# Edits to a minibinder against a Comamonadaceae head-tail connector protein

The target was a head-tail connector protein from Comamonadaceae, possibly a single domain of it.

Target sequence: MSVIQLAAVKALLRHTHDSDDVMLQSLIDAAESELCRFLNRRQLPTLPQDYPPLFDANGDPLPEVVATPANVAPEVLPCVAMLVKAQADDVTPADAAALRRAAEVKMYPYRVGLGV

Starting minibinder, 67 residues: QDPFERLLNLSPEEIHLFLEEFDKKLEEFLREEEKRGWSSESYRRFDEMFERAFEEFERKFLRRRRQ

Modelled complex:
Amino acid sequence: MSVIQLAAVKALLRHTHDSDDVMLQSLIDAAESELCRFLNRRQLPTLPQDYPPLFDANGDPLPEVVATPANVAPEVLPCVAMLVKAQADDVTPADAAALRRAAEVKMYPYRVGLGV
Amino acid sequence: QDPFERLLNLSPEEIHLFLEEFDKKLEEFLREEEKRGWSSESYRRFDEMFERAFEEFERKFLRRRRQ
Repeated sequence: MSVIQLAAVKALLRHTHDSDDVMLQSLIDAAESELCRFLNRRQLPTLPQDYPPLFDANGDPLPEVVATPANVAPEVLPCVAMLVKAQADDVTPADAAALRRAAEVKMYPYRVGLGV
Repeated sequence: QDPFERLLNLSPEEIHLFLEEFDKKLEEFLREEEKRGWSSESYRRFDEMFERAFEEFERKFLRRRRQ
């Protein structure tokens, strides 16, 4: 179950038909998982909780908040769209890598464990 | 004019060009933050660096119709 809405991704990618919706939903789900792995998180980042991340008195990050369409950080939508775009059949491996890297650098501040 | 939507609008070739320069800035930024210590100010400094780099890229390579 994805936090990022299919309709929002379709709007950003200018996808105006419904014939690929099942596939697009699967790609969105995969993109959210990939972002969570890159960010070292179980949930997508949320606002205001995760910008900047909050820490307890021991310096440990506070627990993640459940991500929903209403609270997810706004940068997540275009990054998911970019990762979906990178999965298109006609995208070369080099172009896919560039799209993934762009999403990674944009999300960089949300990575848990920075400072190593 | 959301900066993240503008990033999505770049072609892969344009993204390659942006990343060639941005990765250098990012590497230096990370080295400086390692020396200084990562803090909440680091997030603001990152956002400022990204915005300036993207605006410079837009000016140099994308903005042709503003004349």

All structures and outcomes described here were computed, with each design judged at its predicted interface, and none was measured.

## D47N

The D47N edit, in the binder's third helix, was predicted to be damaging. The aspartate had formed a hydrogen bond with Y51, in a target loop, whereas the asparagine only grazed the target's E75 and K106. Binder S40 picked up a contact with target P53 as binder Y43 lost one. An amide is about the size of a carboxylate but is uncharged and a weaker acceptor, which may explain the loss of the hydrogen bond. The starting design was kept.

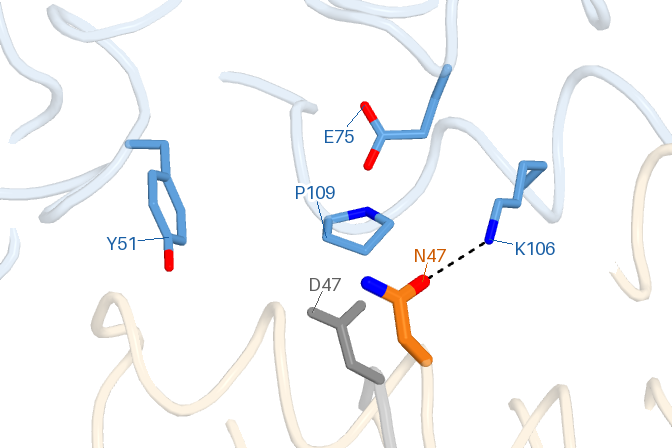
D47N near target Y51, E75, K106 and P109, with the old side chain in gray, the new one in orange and target residues in blue. Here and below, any dashes link polar atoms that lie close in one sampled model; the text follows the consensus of the predictions, so the two can differ.

## L30V

Predicted binding was stronger with L30V, in the second helix. Both leucine and valine rested against target Y108, so the main differences lay nearby: binder L26 gained a contact with target V105 and binder W38 with Y108, while binder Y43 lost target P53. The shorter, still hydrophobic side chain may have let its neighbors settle closer to the target helix. L30V was carried forward, and this mutant became the best design so far.

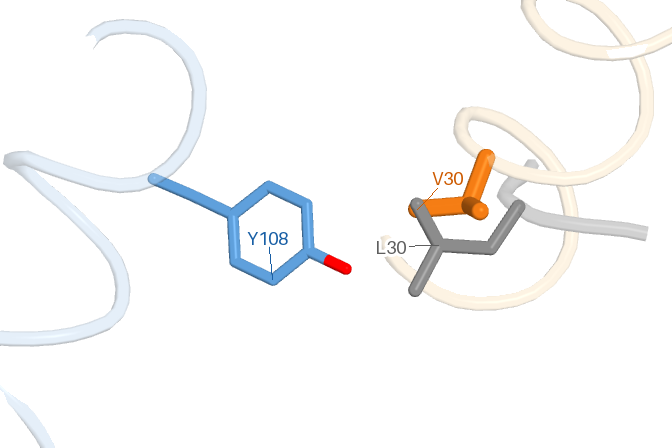
L30V beside target Y108.

## F50K

With F50K, in the third helix, predicted binding was far weaker than for the L30V design. The phenylalanine had lain against target K106, whose long hydrocarbon stem can serve as a nonpolar surface. The mutant could not be placed reliably on the target, so its contacts were unknown. Losing the ring and bringing a positive charge near another lysine were both plausible costs.

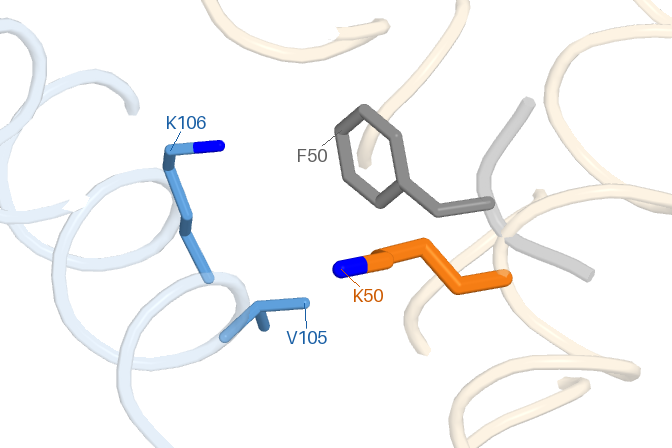
F50K with target V105 and K106.

## F50P

F50P was computed to be highly unfavorable. No dependable binding arrangement emerged to replace the one in which the phenylalanine met target K106. Proline lacks both the broad aromatic face and the backbone NH needed for helical hydrogen bonding, so it may have disturbed the third helix as well as removing a contact.

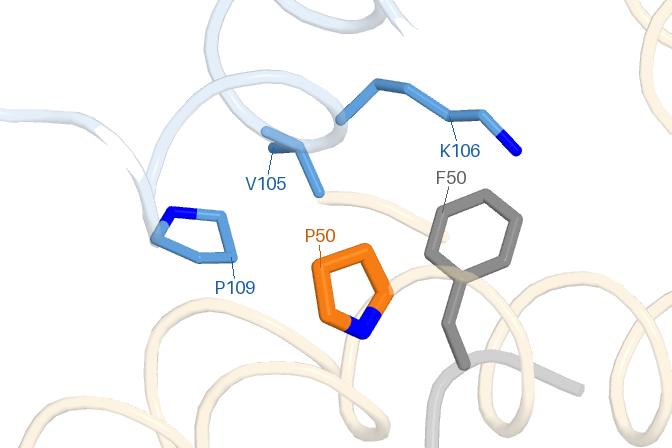
F50P with target V105, K106 and P109.

## F50N

The F50N mutant also had greatly reduced predicted binding. Asparagine made only marginal contact with target K106, and binder F46, one helical turn away, lost its contact with target Y108. Since a charged residue, a helix breaker and a small neutral amide all fared badly, the simplest shared explanation was loss of the large hydrophobic ring. F50 was retained.

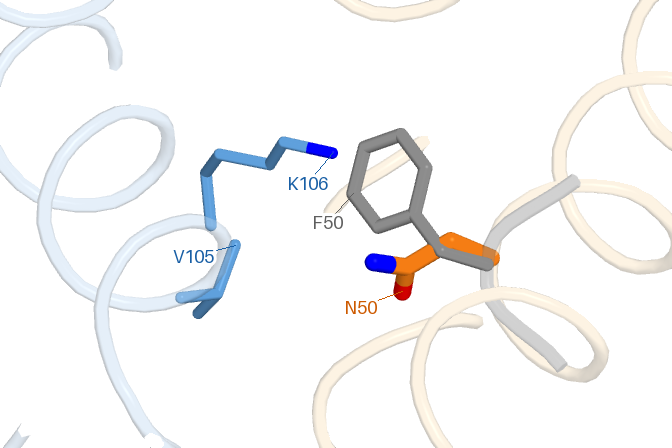
F50N with target V105 and K106.

## L8F

In the first helix, L8F was predicted to be damaging. The leucine had nestled among target L12, L13, A81 and M82, and its backbone had formed a hydrogen bond with target K85. Phenylalanine kept L12, A81 and M82 but lost L13 and the hydrogen bond, and binder E5 also came away from target L12. The larger, flat ring probably fitted this nonpolar patch less closely.

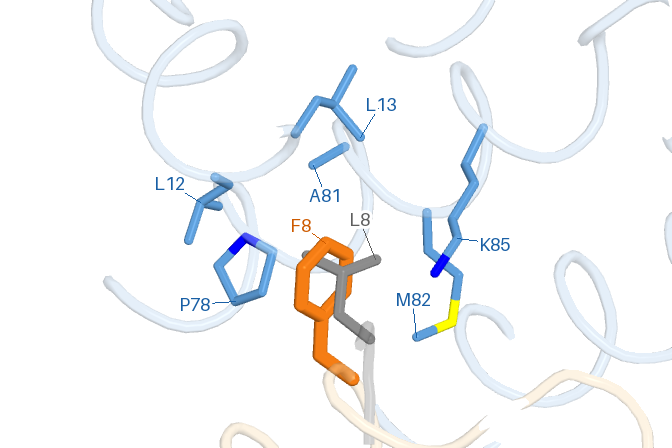
L8F among target L12, L13, P78, A81, M82 and K85.

## L8I

Predicted binding was weaker with L8I. Isoleucine preserved the backbone hydrogen bond to target K85 and the contacts with L12 and M82, but exchanged the target's L13 and A81 for P78. Farther away, binder L19 gained target V105, while binder W38 lost target Y108 and binder F46 lost target K106. Isoleucine has the same volume as leucine but branches nearer the backbone, which suggested that shape mattered here in addition to hydrophobicity.

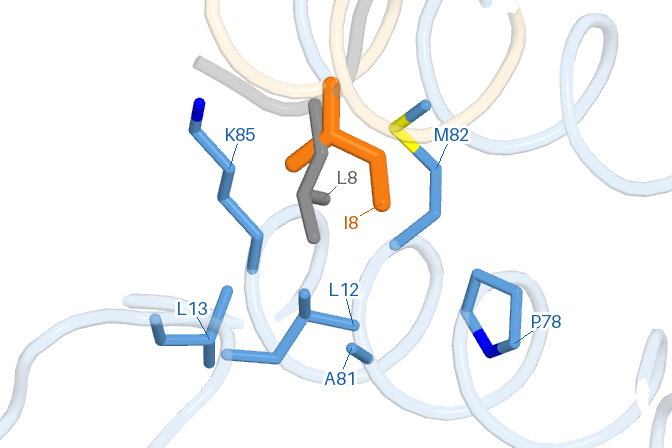
L8I among target L12, L13, P78, A81, M82 and K85.

## L8G

L8G was computed to be strongly unfavorable, and the position of the mutant on the target was left uncertain. Glycine offers no side chain to cover target L12, L13, A81 and M82, and it tends to loosen helices. The results at this position were consistent with a site that needed nonpolar bulk and suited the shape of leucine best. L8 stayed.

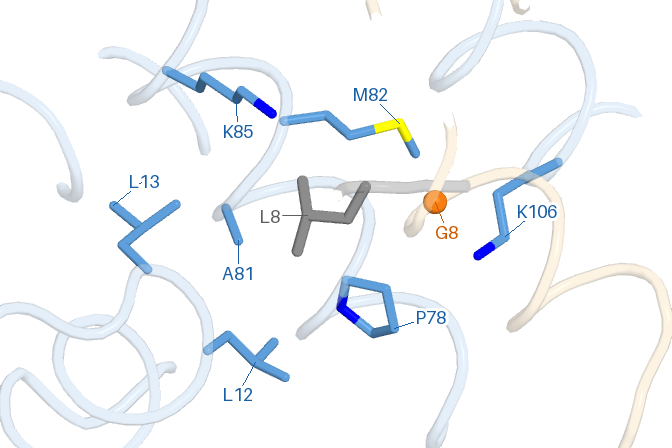
L8G with target L12, L13, P78, A81, M82, K85 and K106.

## V30T

The V30T edit reduced predicted binding. Valine had sat against target Y108, but threonine scarcely reached it, and a new contact between binder L8 and target P78 did not compensate. Threonine resembles valine with one methyl group replaced by a hydroxyl. Together with L30V, this suggested that the position favored a side chain that was both compact and nonpolar, so valine was kept.

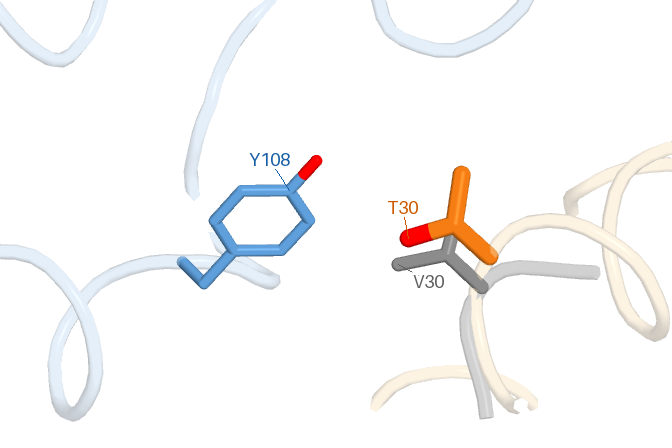
V30T beside target Y108.

## F22Y

In the second helix, F22Y was predicted to be severely damaging. The phenylalanine had been in contact with target V105, and the tyrosine mutant gave no trustworthy model of the complex. The only chemical addition was a hydroxyl, which might have been crowded or left without a hydrogen-bond partner, but there were no reliable contacts to test that idea against.

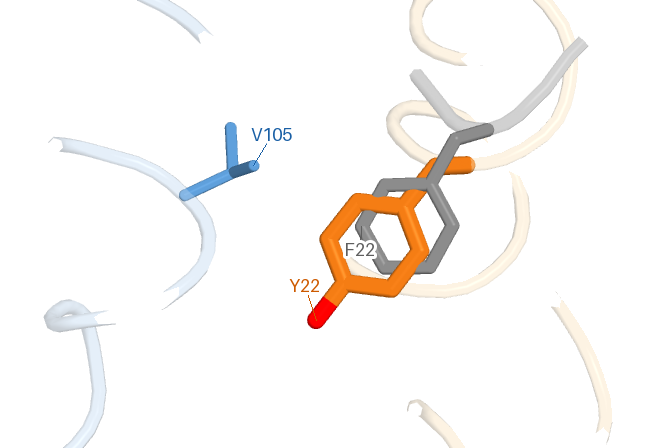
F22Y beside target V105.

## S40P

Predicted binding fell sharply with S40P, near the start of the third helix. Serine had only brushed target D50, while proline lay against target Y51. That apparent gain in contact did not explain the result. Proline restricts the backbone and lacks the hydroxyl with which serine can stabilize the start of a helix, so the cost may have arisen in the binder's local structure. S40 was retained.

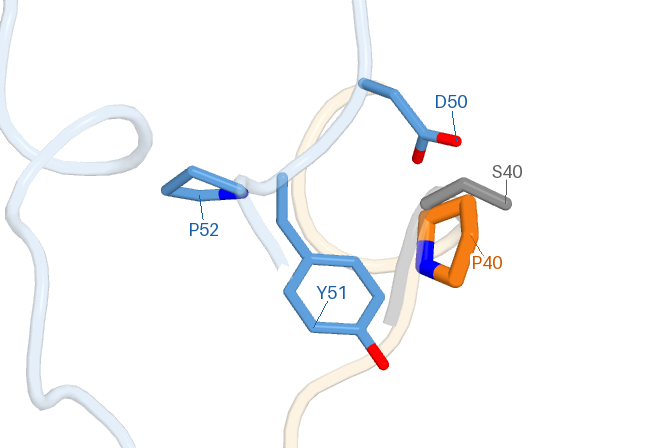
S40P near target D50, Y51 and P52.

## F22L

The F22L mutant was computed to be very unfavorable. In place of the complex in which the phenylalanine met target V105, there was no arrangement that could be trusted. Leucine is hydrophobic, but smaller and not flat. With tyrosine also faring poorly, the position seemed to need the particular size and nonpolar character of phenylalanine, whether for meeting the target or for holding the binder's helices together.

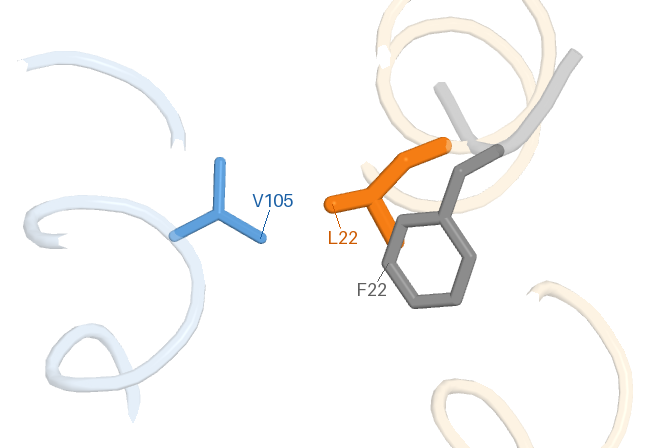
F22L beside target V105.

## N9D

N9D, in the first helix, was predicted to be tolerated, leaving binding essentially unchanged. Asparagine had made only glancing contacts with target L12, R14 and K85, and aspartate formed a salt bridge with R14, in a target loop. Binder L8 also gained target P78, while binder F46 lost target Y108. The ion pair may have done little more than repay the cost of drawing the charges out of water, or the other changes may have offset it. The edit was not carried forward.

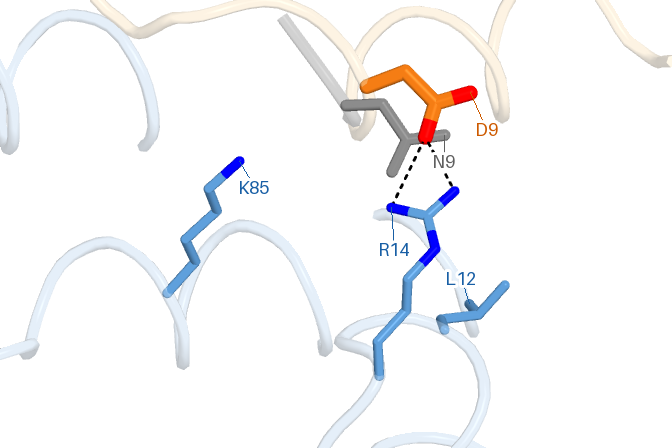
N9D near target L12, R14 and K85.

## L26K

With L26K, in the second helix, predicted binding was much weaker. Leucine had covered target V105 and Y108. Lysine kept Y108 but lost V105, and it placed its positive charge close to target R101. Contacts also disappeared between binder L19 and target A98, binder Y43 and target Y51, and binder F46 and target K106. Charge repulsion and poorer nonpolar packing probably unsettled a wide part of the interface, and L26 was kept.

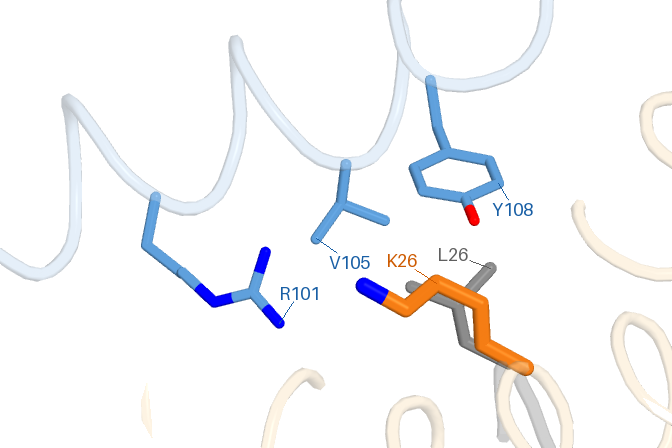
L26K with target R101, V105 and Y108.

## N9Q

The N9Q edit was predicted to be advantageous. Glutamine lightly touched target L12 and K85, much as asparagine had, and no longer skimmed R14, so the contacts did not account for the gain. Glutamine is more compatible with a helix than either asparagine or aspartate, which could explain why it helped where N9D had not. The N9Q/L30V mutant became the best design so far.

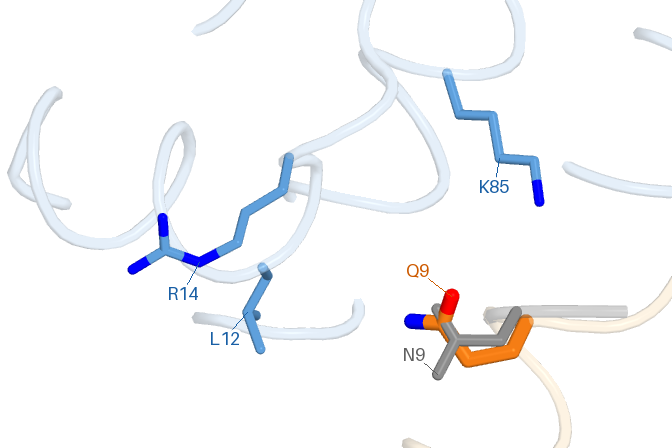
N9Q near target L12, R14 and K85.

## Y43Q

Predicted binding improved with Y43Q, in the third helix. Tyrosine had spread across target Q49, D50, Y51, P109 and Y110. Glutamine stayed against Y51 and P109, reached target E75, and formed hydrogen bonds with Y51 and the backbone of target K106.

The whole binder also shifted on the target. Binder D2 gained a contact with target P78 and a salt bridge with K106, and binder F4 reached target A103. In exchange, binder L8 lost target L12 and its backbone hydrogen bond to K85, and binder P12 left target D95. The slimmer amide may have allowed a better seating while supplying hydrogen bonds, although the local and distant effects could not be separated. The edit was carried forward, making N9Q/L30V/Y43Q the best design so far.

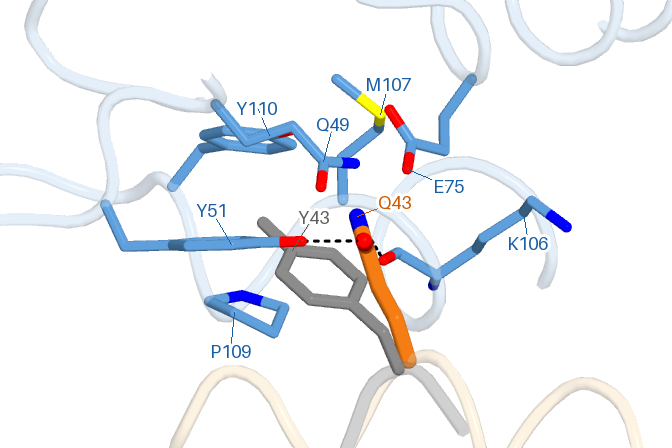
Y43Q with target Q49, Y51, E75, K106, M107, P109 and Y110, the old binder laid onto the new pose.

## D47W

D47W was predicted to be highly damaging. In the best design so far, the aspartate formed a salt bridge with target K106, whereas the tryptophan mutant had no well-defined placement on the target. The edit removed the negative charge and introduced a bulky ring, and either could have disrupted this polar contact.

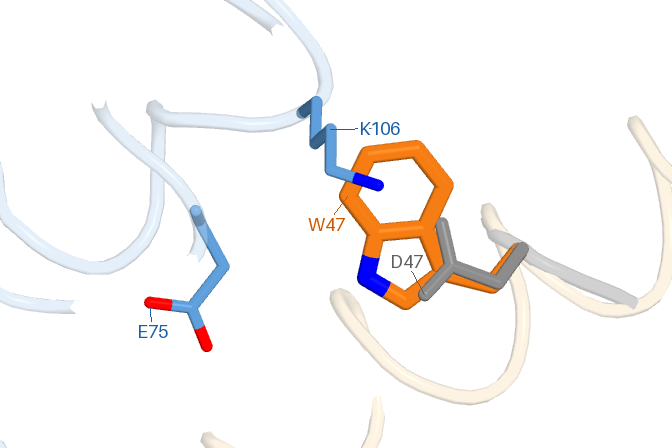
D47W near target E75 and K106, with the mutant laid onto the earlier design's pose.

## D47E

Predicted binding was weaker with D47E. Glutamate kept the salt bridge with target K106, so the contacts alone did not explain the loss. Its longer, more flexible side chain may have formed the pair with poorer geometry or at a greater cost in freedom of movement. Along with D47N and D47W, this pointed to a preference for a short acidic residue, and D47 was kept.

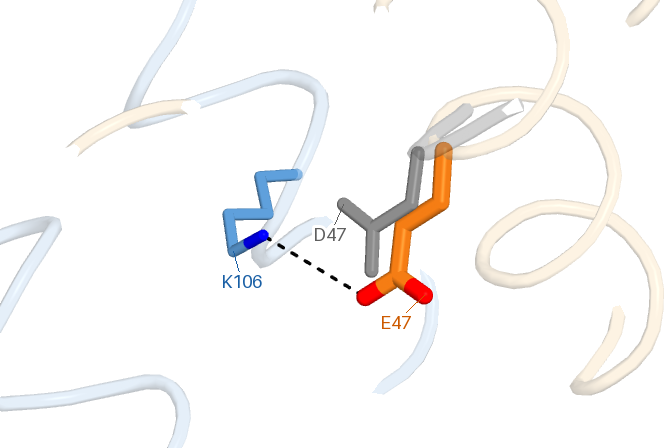
D47E beside target K106.

## N9Q/L30V/Y43Q

The best design overall was N9Q/L30V/Y43Q. Its predicted binding was far stronger than that of the starting design, and its interface was modelled with confidence.

Final sequence: QDPFERLLQLSPEEIHLFLEEFDKKLEEFVREEEKRGWSSESQRRFDEMFERAFEEFERKFLRRRRQ

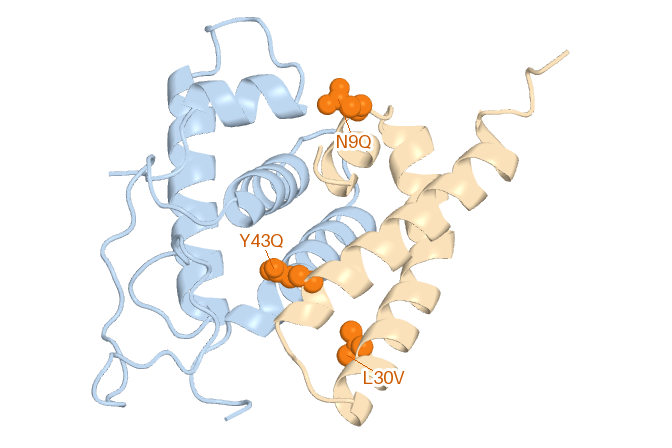
The whole final complex, with the target in pale blue, the binder in pale orange and the side chains that differ from the start as orange spheres.

## What the predictions favored against this target

The predictions favored nonpolar coverage of two neighboring target surfaces. In the final model, binder F4, L7 and L8 gathered around target M82, with F4 extending to P78, C79, A102, A103 and K106, and L8 to L13, A81 and K85. Binder L26, F29, V30, W38 and F46 surrounded target V105, while binder L19 covered A98 and L99 on the same helix. Among the residues tried, leucine was preferred at binder positions 8 and 26, valine at 30, and phenylalanine at 22 and 50. These preferences were established before the binder shifted, and F22 and F50 were not among the final contacts.

Around these surfaces, the predictions favored well-fitted polar side chains. Glutamine at binder position 43 hydrogen-bonded to target Y51 and the K106 backbone, and aspartate at 47 paired with the K106 charge. Glutamine was also preferred at 9, where in the final model it hydrogen-bonded to target R14 and the L12 backbone. Binder D2 paired with target K106, binder E27 with target R101, and binder H16 hydrogen-bonded to target D95, though none of these positions was edited.

The predictions argued against a positive charge near target R101 or K106, polar replacements at binder positions 26, 30 and 50, glycine at 8, and proline at 40 or 50. Even conservative edits such as L8I, F22Y and D47E reduced predicted binding, so the exact shape of a side chain appeared to matter as well as its chemical class.